Side-chain swaps in a minibinder against a folate-pathway kinase

The target was 2-amino-4-hydroxy-6-hydroxymethyldihydropteridine diphosphokinase from Anaerolineae, an enzyme of folate synthesis. Its site was a largely helical surface bordered by loops, and the binder was a 91-residue design that met it with two helices.

Target sequence: MENNRAILLLGSNIQREKNIRSALDFFQQNTQILRRSAVWETEAVGSSGPNFLNVALEIATDLEISAIKSELVQPIENRLGRVRTADKNAPRTIDVDLIIFNNRVLDEGLWTKAFMALPIAELLPALPHPRTALPLSEVASQLKSSAFAEPFEFV

Starting binder: GEEEVERLIDKYMLLFVRHVLIYHKAERLAKEAAARAAAGEDPEENGRLVARLRAEMVEAKAKYEAAKKRFDELVEEMNRLQEERERREGQ

Computed backbone of the complex, before any changes:
Amino acid sequence: MENNRAILLLGSNIQREKNIRSALDFFQQNTQILRRSAVWETEAVGSSGPNFLNVALEIATDLEISAIKSELVQPIENRLGRVRTADKNAPRTIDVDLIIFNNRVLDEGLWTKAFMALPIAELLPALPHPRTALPLSEVASQLKSSAFAEPFEFV
Amino acid sequence: GEEEVERLIDKYMLLFVRHVLIYHKAERLAKEAAARAAAGEDPEENGRLVARLRAEMVEAKAKYEAAKKRFDELVEEMNRLQEERERREGQ
Repeated sequence: MENNRAILLLGSNIQREKNIRSALDFFQQNTQILRRSAVWETEAVGSSGPNFLNVALEIATDLEISAIKSELVQPIENRLGRVRTADKNAPRTIDVDLIIFNNRVLDEGLWTKAFMALPIAELLPALPHPRTALPLSEVASQLKSSAFAEPFEFV
Repeated sequence: GEEEVERLIDKYMLLFVRHVLIYHKAERLAKEAAARAAAGEDPEENGRLVARLRAEMVEAKAKYEAAKKRFDELVEEMNRLQEERERREGQ
């Protein structure tokens, strides 16, 4: 059994169904996925673009944090986020973020951003907030009440 | 064309990741076998296992480094092909 558990958050608002499906296929082929959240549609803050799709994955892996980022995440982001125009600074079409590693929260946005909290709460509902001890499920519910975030029918 | 380059990109991405995972699994198993040997558990057998796993790590590393190089070259070629298509199409 792989020694480490990691929670990744996938996100896209450009060809979002295609890009999310491609990223999920990559992780299905190349990792041991333990669980997957529902796909969520969330509003793009400060943008006129389409809403995001977000989904969380829990994987088992022998990789440590730096290797997850450089040897697992970077290849799929590079594959899906290729520049399609001459603008080398164009935003990527997919984001894959390592949020939790062995129950240690690496991105504190988990506690303040609905697009992160809602999918990850499906995987770790009892994870306690570091200051209030509220479970992540409760934190996510509170965040949902003040932001657009809805389950998306993803086939 | 772009279709063939795309297939090759996918091929080498998968080869890269596969051998990275083989490398790290072998590393974990070698550490476990070394710990058993240090504890006196079948030390000759576990010592031989450590040697085999370290050889597997060397081989896997060579493979993923080669695959990564090819992947990076193909991504660059795809970007070039797409820039050429975009110039022809007026974006």

All structures and binding outcomes here were computed, and none was checked by experiment. Each variant was made from, and compared with, the best design so far, called the template.

1. With D to L at position 10 and E to M at position 32, the binder ended up binding far worse in the prediction. Binder D10 had formed a salt bridge with target R79, while binder E32 only grazed target N3. The variant could not be placed reliably. Losing the charge pair was a plausible cause, but neither swap was tested alone.

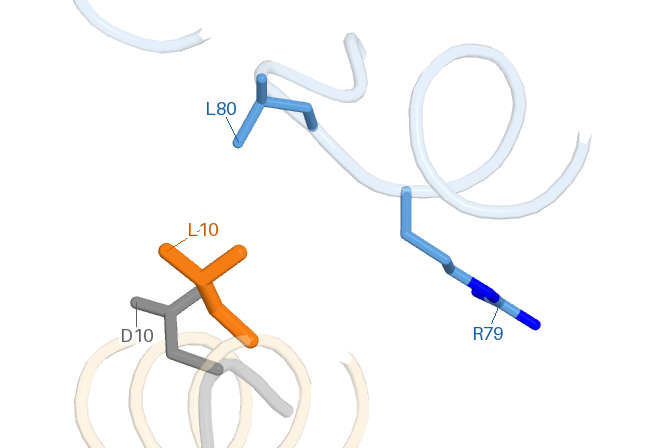
D to L at position 10 near target R79 and L80, with the old side chain gray, the new one orange and target residues blue. The close-ups each come from a single predicted structure, whose polar contacts are dashed; the text counts only contacts that most of the models share.

2. I to W at position 9 was predicted to be strongly unfavorable for binding. Both side chains lay against target R79, but in the variant binder F71 lost contact with target N78. The bulky indole may have disturbed the neighboring packing.

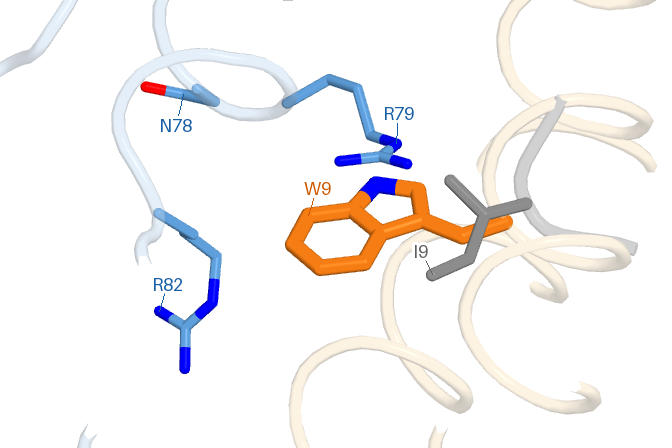
I to W at position 9, with target N78, R79 and R82.

3. The binder was modified by L to M at position 21, and its predicted affinity rose. On the first helix, leucine had touched target N30 and L63, whereas methionine kept only L63. The contacts did not explain the gain, though a flexible, unbranched chain may have fitted this hydrophobic spot more comfortably. This variant became the template.

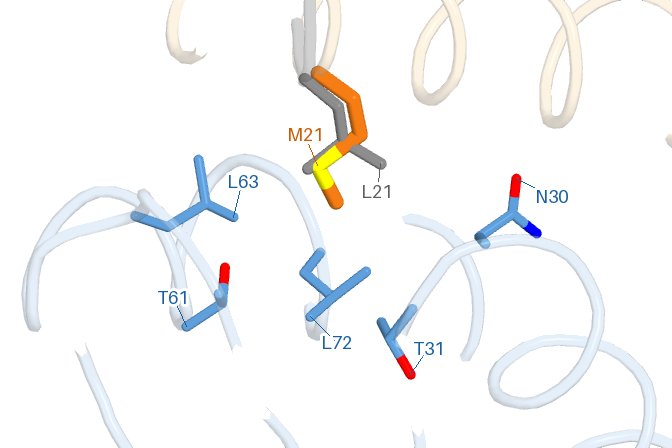
L to M at position 21, with target N30, T31, T61, L63 and L72.

4. The model estimated that M to E at position 13 greatly diminished binding. Methionine had nestled among target F26, P75, I76 and R79, and no dependable pose emerged without it. Burying a carboxylate in such nonpolar surroundings was probably costly, even with an arginine nearby.

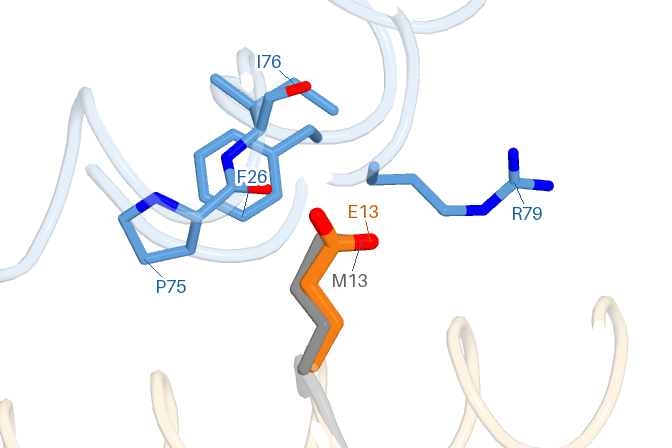
M to E at position 13, laid onto the template's pose, with target F26, P75, I76 and R79.

5. Taken on its own, F to L at position 16 appeared binding-neutral in the prediction. Phenylalanine had reached target E71 and P75, and leucine reached just P75. The ring's contact with the glutamate apparently added little. The template kept F16.

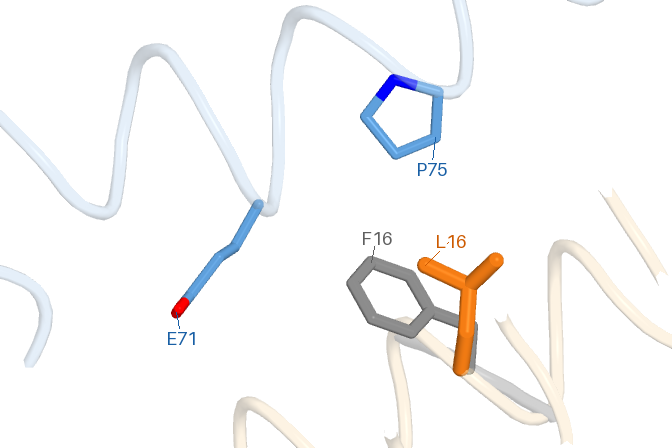
F to L at position 16, with target E71 and P75.

6. L to I at position 14 with V to I at position 20 was expected to make a much looser binder than the template. Binder position 14 still only brushed target Q29 and N30, and position 20 still met target E71. Elsewhere, binder I9 left target R79, binder F16 left target E71, and binder H24 lost its hydrogen bond to that glutamate. The pair may have shifted the helix, though neither swap could be singled out.

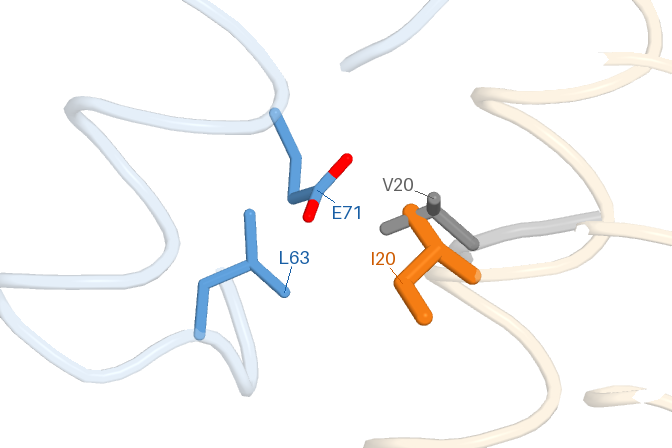
V to I at position 20, with target L63 and E71.

7. As for F to Y at position 71, the binder ended up with far worse predicted binding. From the second helix, phenylalanine had rested on target P75, N78 and R79. The variant had no trustworthy pose, perhaps because the added hydroxyl found neither room nor a hydrogen-bond partner.

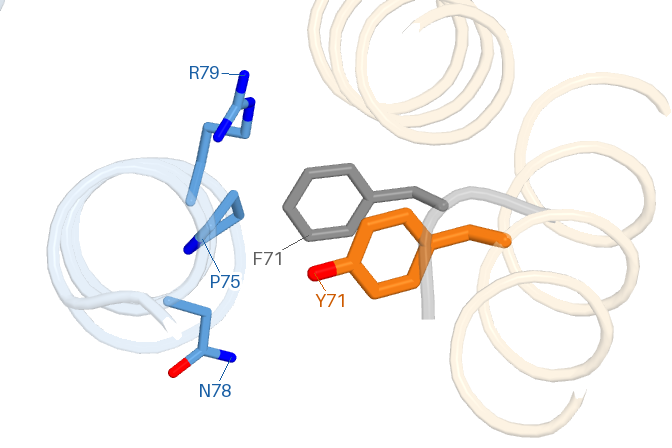
F to Y at position 71, with target P75, N78 and R79.

8. E to G at position 6 with K to F at position 25 was computed to be highly unfavorable. Binder E6 had made a salt bridge with target R79, which glycine scarcely reached. Binder position 25 stayed marginal to target D62. The lost bridge and glycine's tendency to loosen helices were reasonable suspects, although the phenylalanine could have contributed.

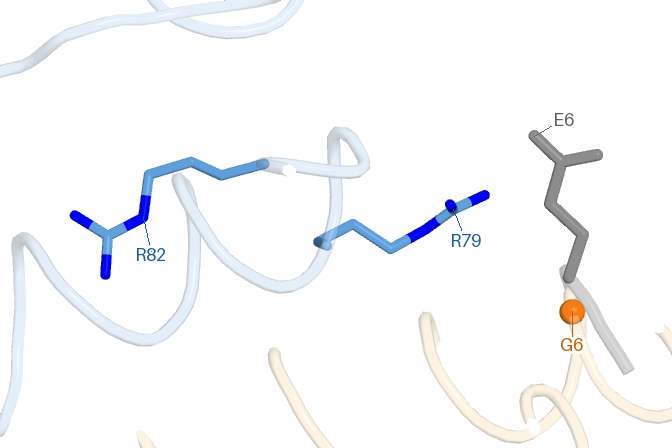
E to G at position 6, with target R79 and R82.

9. The binder received I to K at position 9 and L to M at position 14, and its predicted affinity fell sharply. Methionine gained contact with target F26, but lysine held no lasting contact where isoleucine had met target R79. Binder E6 also lost its packing and salt bridge with R79, and binder M13 left target I76. Repulsion between lysine and arginine was one possible reason.

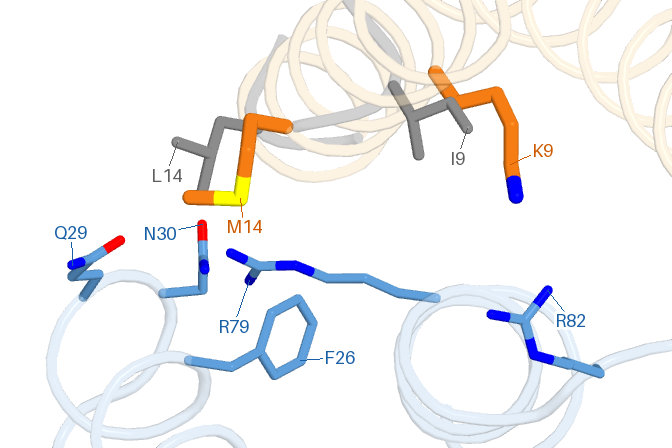
I to K at position 9 and L to M at position 14, with target F26, Q29, N30, R79 and R82.

10. The model estimated that E to V at position 6 with K to E at position 68 severely reduced binding, and it found no convincing pose. Binder K68 had been at the fringe, near target Q74, while valine could not replace binder E6's salt bridge to target R79. This echoed variant 8, but again a second swap clouded the cause.

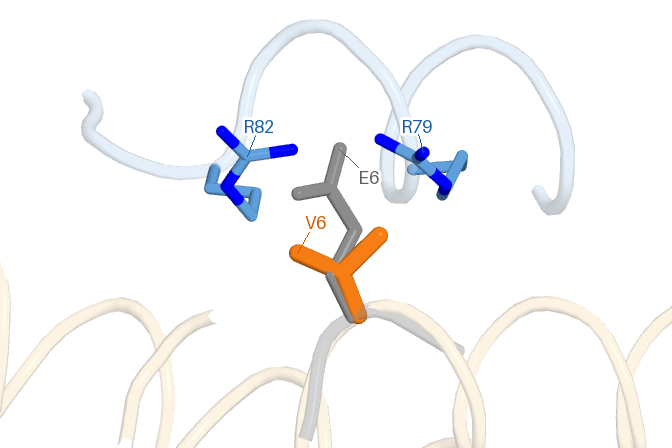
E to V at position 6, laid onto the template's pose, with target R79 and R82.

11. By itself, L to N at position 14 appeared to favor binding in the model. Leucine had only skimmed target Q29 and N30, whereas asparagine hydrogen-bonded to N30. An amide seemed better matched to this polar edge than a hydrocarbon. The swap joined M21 in the template.

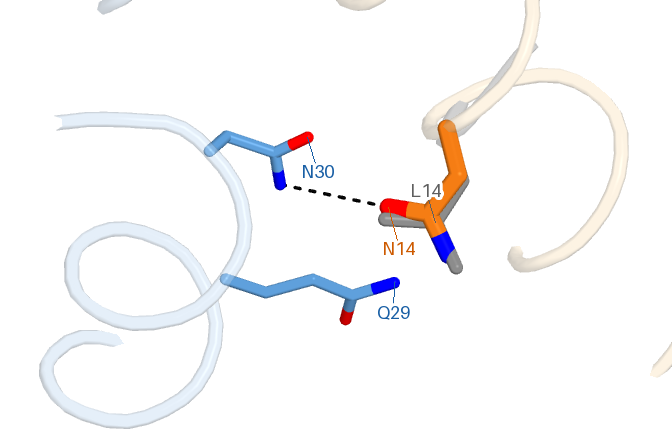
L to N at position 14, with target Q29 and N30.

12. F to H at position 16 with V to A at position 17 likely made a tighter binder than the template, as modelled. Histidine gave up target P75 but kept touching target E71 and added a hydrogen bond to it. Alanine retained valine's contacts with target F26 and N30. Binder V20 gained target L63, and binder H24 gained target D62 while losing its hydrogen bond to E71. The new bond, a closer fit or both may have helped, and both swaps were carried forward.

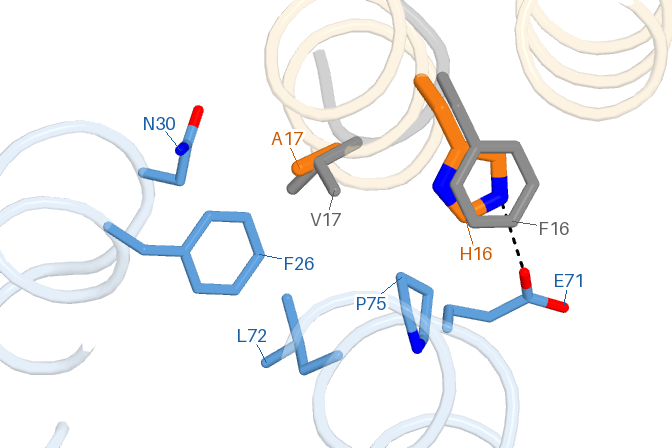
F to H at position 16 and V to A at position 17, with target F26, N30, E71, L72 and P75.

13. With Q to Y at position 82, the binder ended up binding about as well as before in the prediction. Glutamine, on the second helix, had hardly reached target R82 and R84, and tyrosine made no stable contact. Binder E6 lost its salt bridge to target R79 and binder D10 its packing there, so those contacts could evidently loosen without a clear penalty. The swap was not kept.

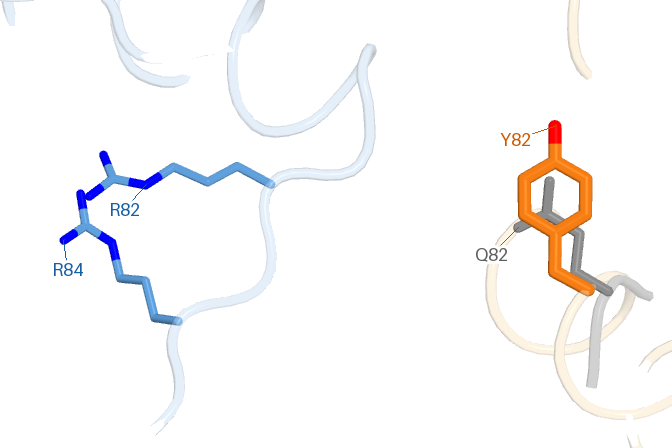
Q to Y at position 82, with target R82 and R84.

14. N to L at position 14 was predicted to be very unfavorable. In the template, asparagine now hydrogen-bonded to both target Q29 and N30, and the restored leucine made only glancing contact. The reversal supported the value of polar pairing here.

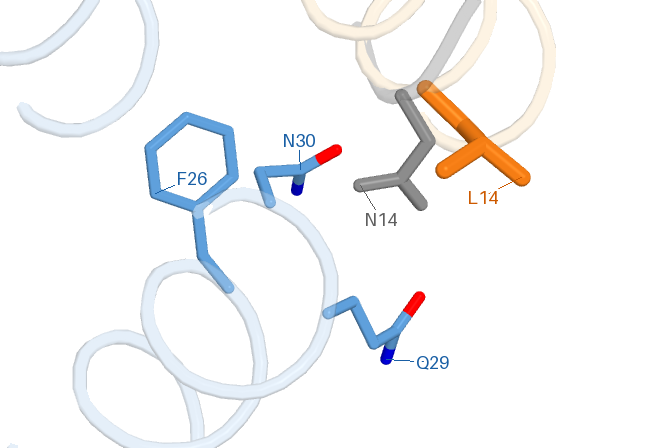
N to L at position 14, with target F26, Q29 and N30.

15. The binder was changed by I to D at position 9, and its expected affinity dropped steeply, with no reliable pose. Isoleucine had leaned on target R79, and an opposite charge proved no substitute. Together with variants 2 and 9, this suggested that the position needed moderate nonpolar bulk.

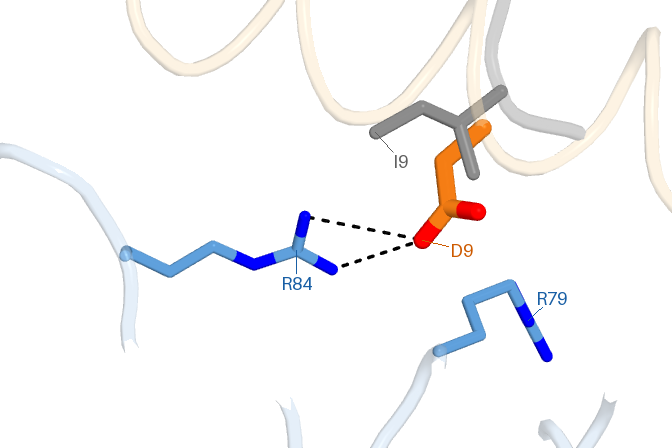
I to D at position 9, with target R79 and R84.

16. The model estimated that M to A at position 13 with E to K at position 86 greatly weakened binding, and the placement became uncertain. Alanine was probably too short to fill methionine's space among target F26, P75, I76 and R79. Binder E86 had touched target R84, where lysine would bring a like charge. This variant alone could not separate the effects.

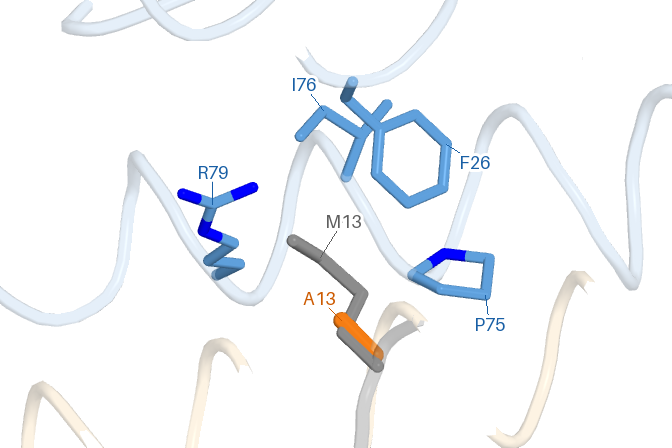
M to A at position 13, with target F26, P75, I76 and R79.

17. On its own, M to R at position 13 appeared to strongly disfavor predicted binding, leaving no credible pose. Arginine had ample length, but would have put positive charge among target F26, P75 and I76, beside target R79. As with glutamate, the pocket seemed to reject a charge.

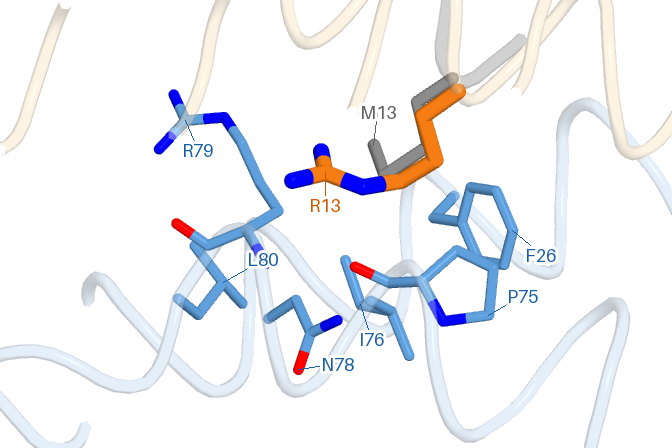
M to R at position 13, laid onto the template's pose, with target F26, P75, I76, N78, R79 and L80.

18. E to K at position 86 was expected to make the binder neither tighter nor looser than the template. Lysine did not maintain the contact with target R84, and binder D10 lost its packing on target R79. The swap was not kept, but its neutrality pointed to the alanine as the main problem in variant 16.

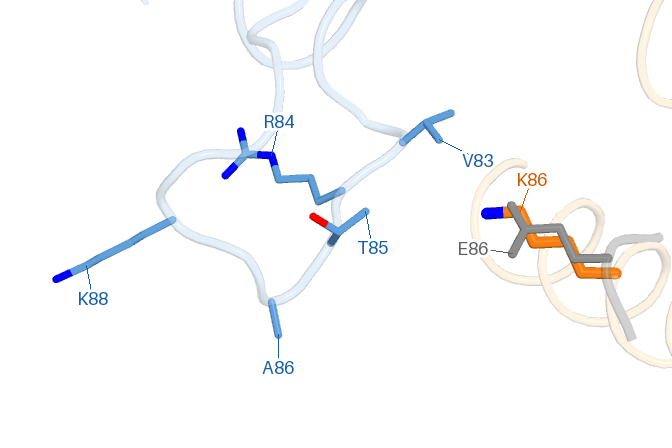
E to K at position 86, with target V83, R84, T85, A86 and K88.

The best design overall was variant 12, carrying N14, H16, A17 and M21. Its interface was modelled with confidence, and it was predicted to bind far better than the starting binder.

Final binder: GEEEVERLIDKYMNLHARHVMIYHKAERLAKEAAARAAAGEDPEENGRLVARLRAEMVEAKAKYEAAKKRFDELVEEMNRLQEERERREGQ

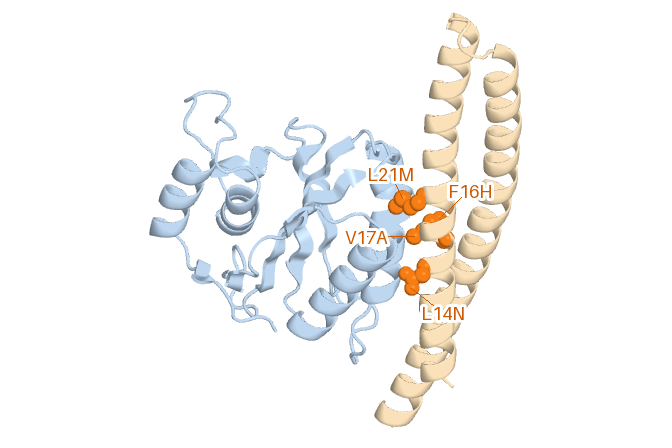
The final complex, with the target pale blue, the binder pale orange and side chains that differ from the start as orange spheres.

The predictions favored a hydrophobic center with well-matched polar edges. At the center, they favored binder M13 against target F26, P75 and I76, with binder I9 and F71 packing around target R79. Binder E6 and D10 supplied salt bridges to that arginine and looked worth keeping, although they were only replaced in paired swaps. Further along the first helix, the predictions favored binder N14 for hydrogen bonds to target Q29 and N30, binder H16 at target E71 together with a small A17, and a flexible binder M21 against target L63 and L72. Binder V20, H24 and R28 completed the interface around target D62 and L63, but were never varied alone. Binder positions 82 and 86 tolerated the swaps tried. The changes to avoid, by these predictions, were a charged or tiny residue at binder position 13, a charge or large ring at 9, a return to leucine at 14, and an added hydroxyl at 71.